The surface this antibody Fv covers is almost entirely helical, with isoleucine, alanine and threonine side chains lying among charged ones, many of them acidic. It belongs to the flagellar export chaperone FliS from Rhodospirillales.

Target sequence: MQHGDRTMPLTATAAFRSEVTRARPTRVVVMLYDEAIISLTAAIEAMEQNEIEERCNRVNVVTEIIATLHLSLDLESGGEIADQLGALYRFILGQLIRVNIHSDVAGTAKIIDLLTPLRDAWDEVDRRVADGEDSTAVETTVLSRLKAAGFRLNIHAA

Starting Fv: VH: EVQLVQSGAEVKKPGSSVKVSCKASGGSAIRLGISWVRQAPGQGLEWMGAIRPIYDTTNYAQKFQGRVTITADESTSTAYMELSSLRSEDTAVYYCARIITWRSPFFYWGQGTLVTVSS VL: NFMLTQPHSVSESPGKTVTISCTRSSGSIGSDSVQWYQQRPGSAPTTVIYEGSIRPIGVPDRFSGSIDSSSNSASLTISGLKTEDEADYYCQSYDRSSGNWIFGGGTKLTVL

Folding the sequences together gives this model.
Amino acid sequence: MQHGDRTMPLTATAAFRSEVTRARPTRVVVMLYDEAIISLTAAIEAMEQNEIEERCNRVNVVTEIIATLHLSLDLESGGEIADQLGALYRFILGQLIRVNIHSDVAGTAKIIDLLTPLRDAWDEVDRRVADGEDSTAVETTVLSRLKAAGFRLNIHAA
Amino acid sequence: EVQLVQSGAEVKKPGSSVKVSCKASGGSAIRLGISWVRQAPGQGLEWMGAIRPIYDTTNYAQKFQGRVTITADESTSTAYMELSSLRSEDTAVYYCARIITWRSPFFYWGQGTLVTVSS
Amino acid sequence: NFMLTQPHSVSESPGKTVTISCTRSSGSIGSDSVQWYQQRPGSAPTTVIYEGSIRPIGVPDRFSGSIDSSSNSASLTISGLKTEDEADYYCQSYDRSSGNWIFGGGTKLTVL
């Protein structure tokens, strides 16, 4: 993920792909999740090293990524899964404010653990789309299976 | 600052058990988890197992399954690793390391505990 | 569990560049994070690279990491070698199917 591109809205990035990567939209989603997770890990290190500016910069990068993912949801036609992702992204945006203000390592680690199964689901979607399957059908199938396997929106921070 | 302080070196006879402690101070307590890694003289790092109180999980490498028990006491911020039926090849330095997430590196390690198993 | 394979030893002169490889036996190297640790004799390991390429606070920029999907490997590169870089280096990843942390066998770096 290029540093300059991580602040761009997802819809703008999907419409104007970098000619170097020519990444498909499902690949871009995985790249955004990975950048968020990497930035949260860096934020935890900054929290523990008392590096206030670095913590804030890293949390701000993640906030922009999650906001972009939220704005990219098709709530009108995406059904229950899009609604649940929207609720999750709104929850995460609220948690990012809280963990940044309080320098909350454990809360930040829980956000990473929440994002990771979703990242893996999108990575599976991307692989199947690369193999020629229809992206909408694959998204519905993979994300429904993740929900059926016991993934729950965690709005109770621990 | 995050610190992990381990119990002191031990000399044990074959067939006995050893219990090494790891106390976390500063930063996060042991809530996120503690991993145990050993290193025999002149050898590489070998993961033994981990406990993650936040998820109420304990996990062991297959090699040590049945001989290792890892526990945690959040009230004292201390984790323990007990290895039973000791053999001479269990002579090693035993490290604890703090887990943040399964995806993150181990940023903080204890100083290590030398366990020597000899007759 | 997958395995992580490293060369047993590498050596290079001060001021030069060395690369240490870490090859994953099954599954994609890019599927899980790759971490790199430095261990000096008598000391606990310290993180020098995480998430394949990120330096922790305080690690000099002459340490770098990369992922090569075509060879299914990660690499640690140390430029401008100094005598204090002489140490053992370990790659590490997490195997989600078993819940286990996997270390490479380690590489002894000698600075001649």

None of these binders has been made or assayed; structures and outcomes alike are computed. Numbering runs sequentially along each chain, VH and VL included. Each trial is compared with the template, the best design so far.

## Trial 1: VL Gly30

Q: Does VL Gly30Thr reduce predicted binding to FliS?

A: No, predicted binding holds. Glycine and threonine both just graze target Arg119 from CDR-L1, so the added side chain seems to find little to do. The template keeps glycine.

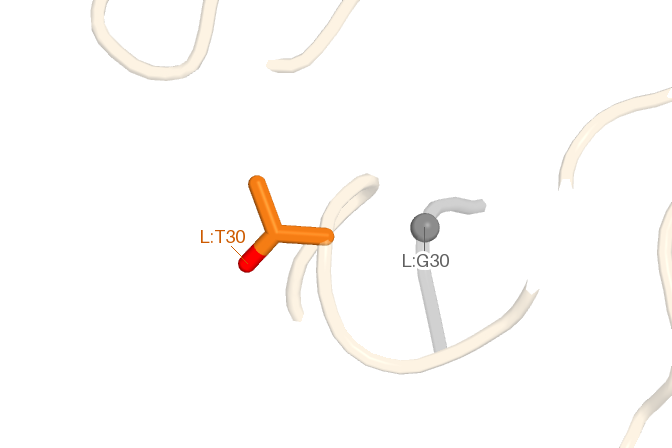
VL Gly30Thr, with old side chains gray and new ones orange; target residues are blue in close-ups, though none is near enough to appear here. Throughout, dashed lines are the polar contacts of just the one model drawn; the text follows the consensus of the predictions, so the two can differ.

## Trial 2: VH Phe107 and VL Ile57

Q: Is modelled binding impaired by VH Phe107His/VL Ile57Ser?

A: Yes, it is predicted to suffer, and neither replacement is kept. In the template, VH Phe107 rests against target Thr41 and Glu45. VL Ile57 lies against target Glu45 and Gln49, with a backbone hydrogen bond to Glu45. The variant cannot be placed reliably on FliS. Lost hydrophobic contact is a plausible cause, but this trial cannot separate the two replacements.

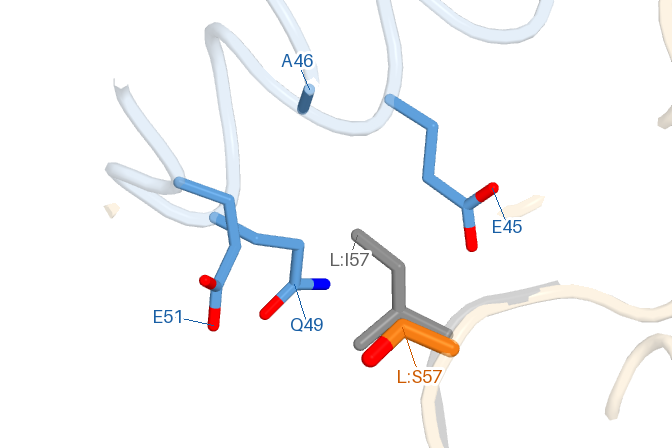
VL Ile57Ser, laid onto the earlier design's pose, with target Glu45, Ala46, Gln49 and Glu51.

## Trial 3: VH Ser104

Q: True or false: compared with the template, VH Ser104Leu changes predicted binding very little.

A: False; predicted binding deteriorates sharply. This CDR-H3 serine only brushes target Thr41, and with leucine the binding arrangement becomes uncertain. There may be too little room for leucine, or the loop may need serine to hold its shape. Serine stays.

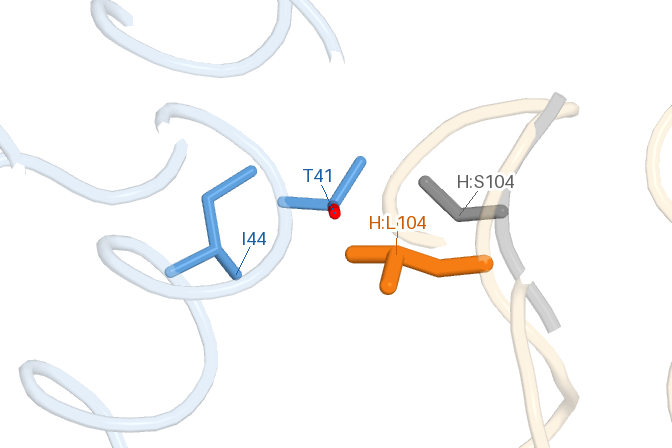
VH Ser104Leu beside target Thr41 and Ile44.

## Trial 4: VL Ser98

Q: Suppose VL Ser98Ala is introduced. What happens to computed binding?

A: Computed binding increases, and alanine joins the template. Neither residue keeps a consistent contact with FliS from this CDR-L3 position, so the contacts do not explain the gain.

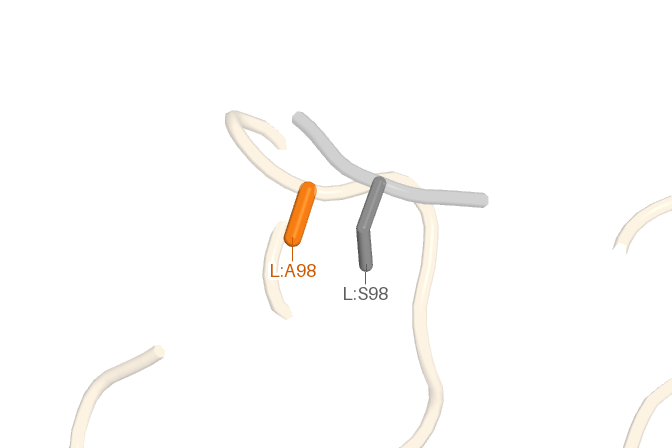
VL Ser98Ala, with no target residue near enough to draw.

## Trial 5: VL Tyr50

Q: Is predicted binding diminished in the VL Tyr50Ile variant?

A: Yes, greatly, by this prediction. The framework tyrosine leans on target Thr41, while the isoleucine variant has no dependable pose. A shorter, branched side chain probably cannot supply the ring's reach and flat face. The template retains tyrosine.

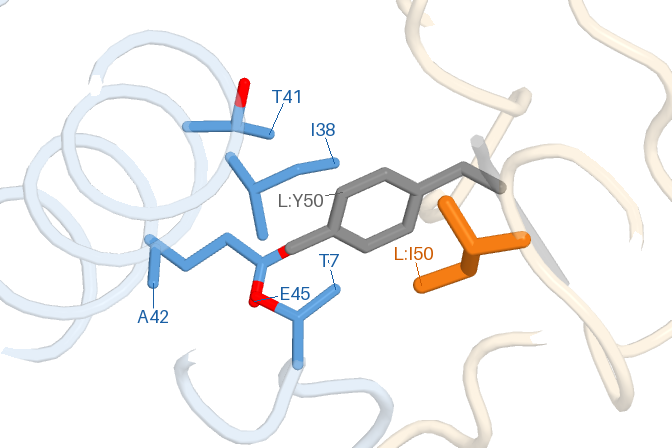
VL Tyr50Ile with target Thr7, Ile38, Thr41, Ala42 and Glu45.

## Trial 6: VL Ile57

Q: Does VL Ile57Ser on its own reduce modelled binding?

A: Yes, modelled binding falls steeply, so isoleucine stays. In CDR-L2 it covers target Glu45 and Gln49 and makes the backbone hydrogen bond to Glu45. The variant's contacts are too uncertain to describe. Serine has the same backbone, which suggests that the hydrophobic side chain matters, perhaps also by holding that bond in position.

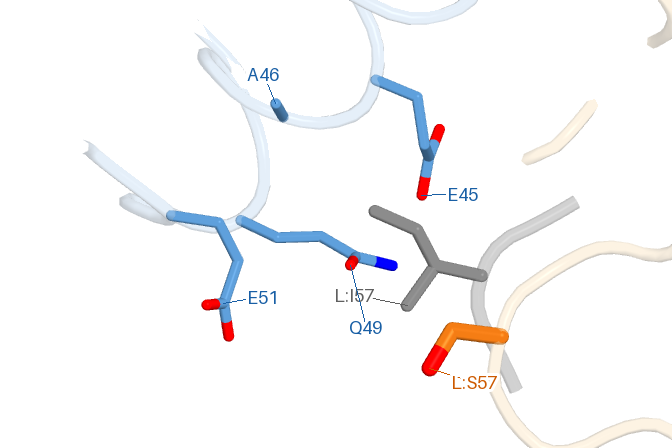
VL Ile57Ser near target Glu45, Ala46, Gln49 and Glu51.

## Trial 7: VL Ile54

Q: Is predicted binding impaired by VL Ile54Met?

A: Not at all; it is predicted to be enhanced, and methionine is carried forward. Both side chains sit against target Ile38 from CDR-L2. With the partner unchanged, the longer, more flexible methionine may simply fit that hydrophobic spot better.

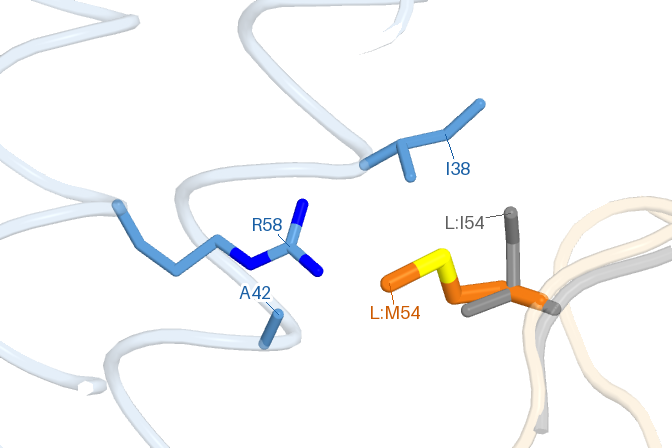
VL Ile54Met with target Ile38, Ala42 and Arg58.

## Trial 8: VH Tyr55

Q: True or false: VH Tyr55Phe makes little difference to computed binding.

A: False; computed binding weakens. This CDR-H2 tyrosine both touches target Asp113 and hydrogen bonds to it. Phenylalanine preserves the packing but lacks the hydroxyl, so the missing bond to the carboxylate is the likely cost. Tyrosine remains.

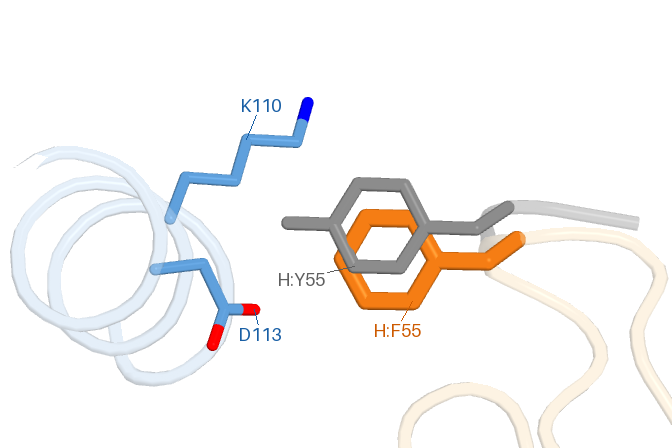
VH Tyr55Phe beside target Lys110 and Asp113.

## Trial 9: VH Phe107

Q: What is expected to happen to binding with VH Phe107Glu?

A: Binding is expected to decrease severely, and the replacement is dropped. The CDR-H3 phenylalanine spans target Thr41 and Glu45, whereas glutamate yields no trustworthy pose. It removes an aromatic surface and would put a negative charge near target Glu45, either of which could hurt.

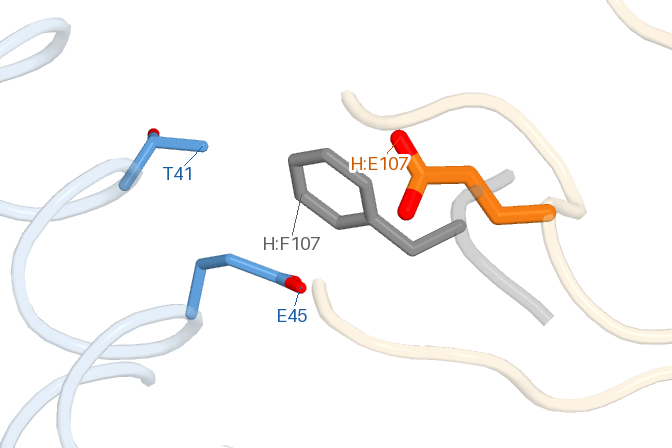
VH Phe107Glu with target Thr41 and Glu45.

## Trial 10: VH Arg52

Q: Is modelled binding diminished in the VH Arg52Trp variant?

A: Yes, the modelled loss is large. In the template, this CDR-H2 arginine forms a salt bridge with target Asp113. Tryptophan makes no lasting contact with FliS, so its bulk apparently cannot make up for the lost charge pair. Arginine stays.

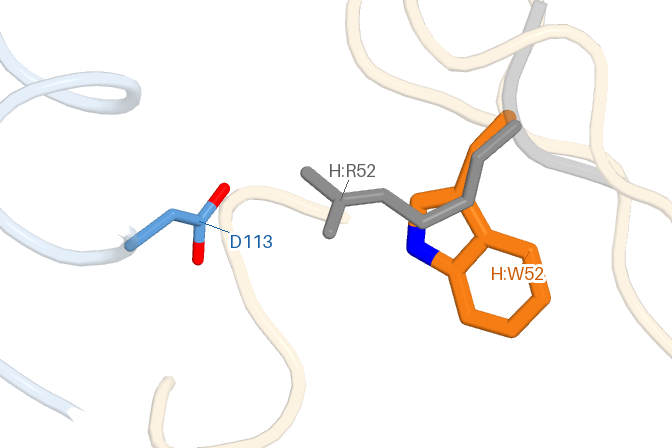
VH Arg52Trp and target Asp113.

## Trial 11: VL Glu51 and Arg55

Q: Does VL Glu51Asp/Arg55Thr reduce predicted binding?

A: Yes, predicted binding drops, and the template is unchanged. In CDR-L2, position 51 meets target Ile38 with either acid, and position 55 has no stable target contact before or after. Elsewhere, VL Tyr50 gains a hydrogen bond to target Glu45, while VH Leu32 loses contact with target Ala109. That hints at a shift across the interface, but neither replacement can be singled out.

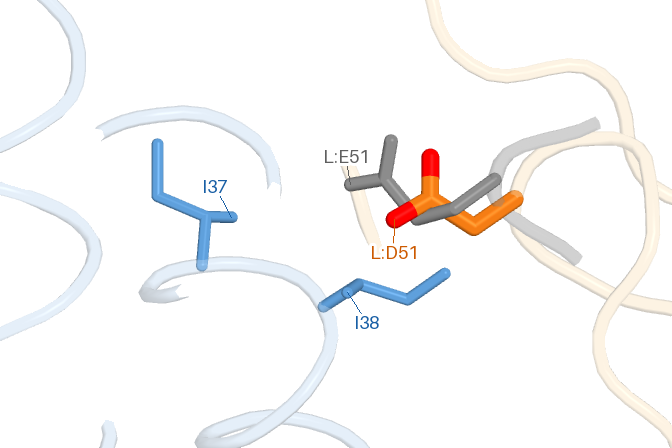
VL Glu51Asp beside target Ile37 and Ile38.

## Trial 12: VH Tyr108

Q: Is computed binding impaired by VH Tyr108Phe?

A: Yes, computed binding is weaker, so tyrosine is retained. This CDR-H3 tyrosine only skims target Glu48 and Gln49, while phenylalanine settles against Glu48. Those contacts do not account for the loss, though a hydroxyl may suit such polar neighbours better than a bare ring.

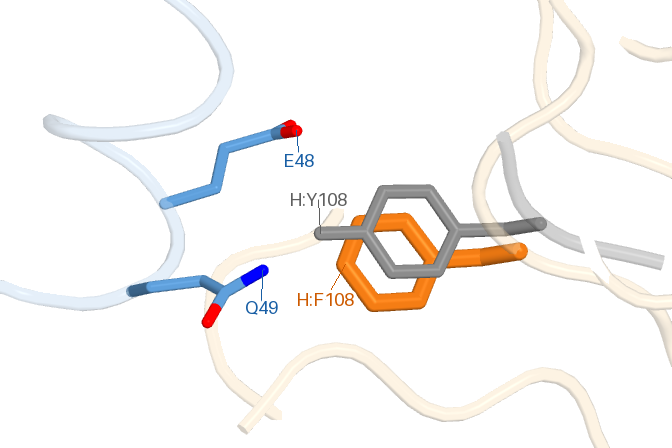
VH Tyr108Phe with target Glu48 and Gln49.

## Trial 13: VH Ser28 and Ile100

Q: True or false: VH Ser28Gly/Ile100Phe leaves predicted binding close to the template's.

A: False; predicted binding improves, and both replacements enter the template. In CDR-H1, glycine gives up serine's faint contact with target Val105. In CDR-H3, isoleucine rests on target Ile44, while phenylalanine also reaches target Thr41 and Ile112. Fuller coverage of this largely nonpolar patch is a reasonable explanation, but neither replacement is tried alone, so the credit belongs to the pair.

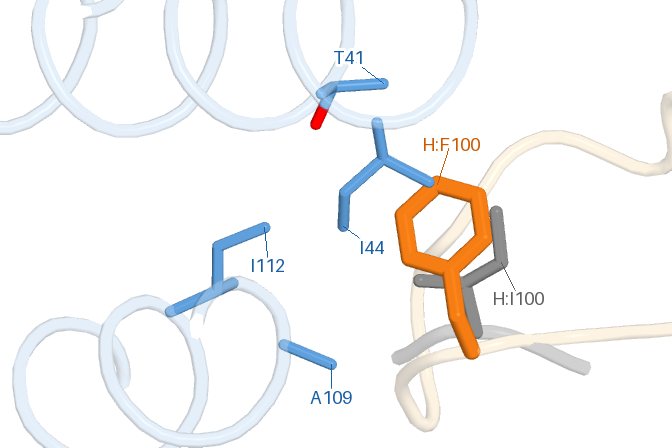
VH Ile100Phe among target Thr41, Ile44, Ala109 and Ile112.

## Trial 14: VH Arg52

Q: If VH Arg52Tyr is introduced, what happens to modelled binding?

A: Modelled binding decreases greatly, and arginine is kept. The salt bridge to target Asp113 disappears, and tyrosine finds no regular partner. VH Arg103 also trades its salt bridge with target Asp120 for one with target Asp34, and comes near the like charge of target Arg119. VL Arg96 loses its bridge to target Asp123, while VH Phe100 gains contact with target Ala109. Both aromatic replacements at VH position 52 fare badly, which points to a need for the positive charge.

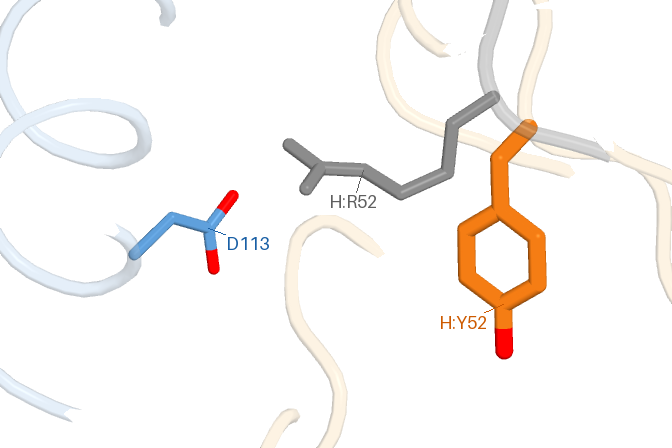
VH Arg52Tyr and target Asp113.

## What FliS wants from a binder

The best design comes from trial 13 and carries VH Ser28Gly/Ile100Phe and VL Ile54Met/Ser98Ala. It is predicted to bind far better than the start, with a confidently modelled interface.

Final Fv: VH: EVQLVQSGAEVKKPGSSVKVSCKASGGGAIRLGISWVRQAPGQGLEWMGAIRPIYDTTNYAQKFQGRVTITADESTSTAYMELSSLRSEDTAVYYCARIFTWRSPFFYWGQGTLVTVSS VL: NFMLTQPHSVSESPGKTVTISCTRSSGSIGSDSVQWYQQRPGSAPTTVIYEGSMRPIGVPDRFSGSIDSSSNSASLTISGLKTEDEADYYCQSYDRSAGNWIFGGGTKLTVL

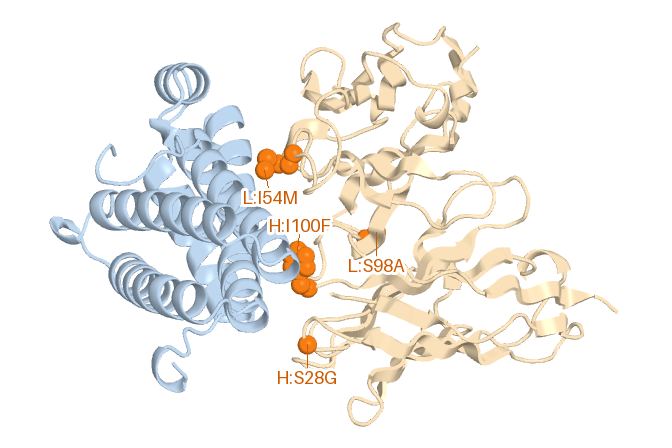
The whole final complex, with FliS pale blue, the Fv pale orange and side chains that differ from the start as orange spheres.

The predictions favor aromatic rings around target Thr41: VL Tyr50, VH Phe107 and, with the caveat that it arrives in a pair, VH Phe100. Nearby they favor hydrophobic side chains, with VL Met54 on target Ile38 and VL Ile57 across target Glu45 and Gln49.

The target's acidic residues call for positive charges and hydrogen bond donors, most clearly VH Arg52 and Tyr55 at target Asp113. The final model also pairs VH Arg98 with target Glu48, VH Arg103 with target Asp120, and VL Arg96 with target Asp120 and Asp123, although no trial replaces those arginines. VH Tyr108 hydrogen bonds to target Gln49 in that model, consistent with the preference for its hydroxyl.

The predictions argue against aromatic residues at VH 52, removing the hydroxyls at VH 55 and 108, leucine's bulk at VH 104, an acid at VH 107, losing the ring at VL 50, and a small polar residue at VL 57.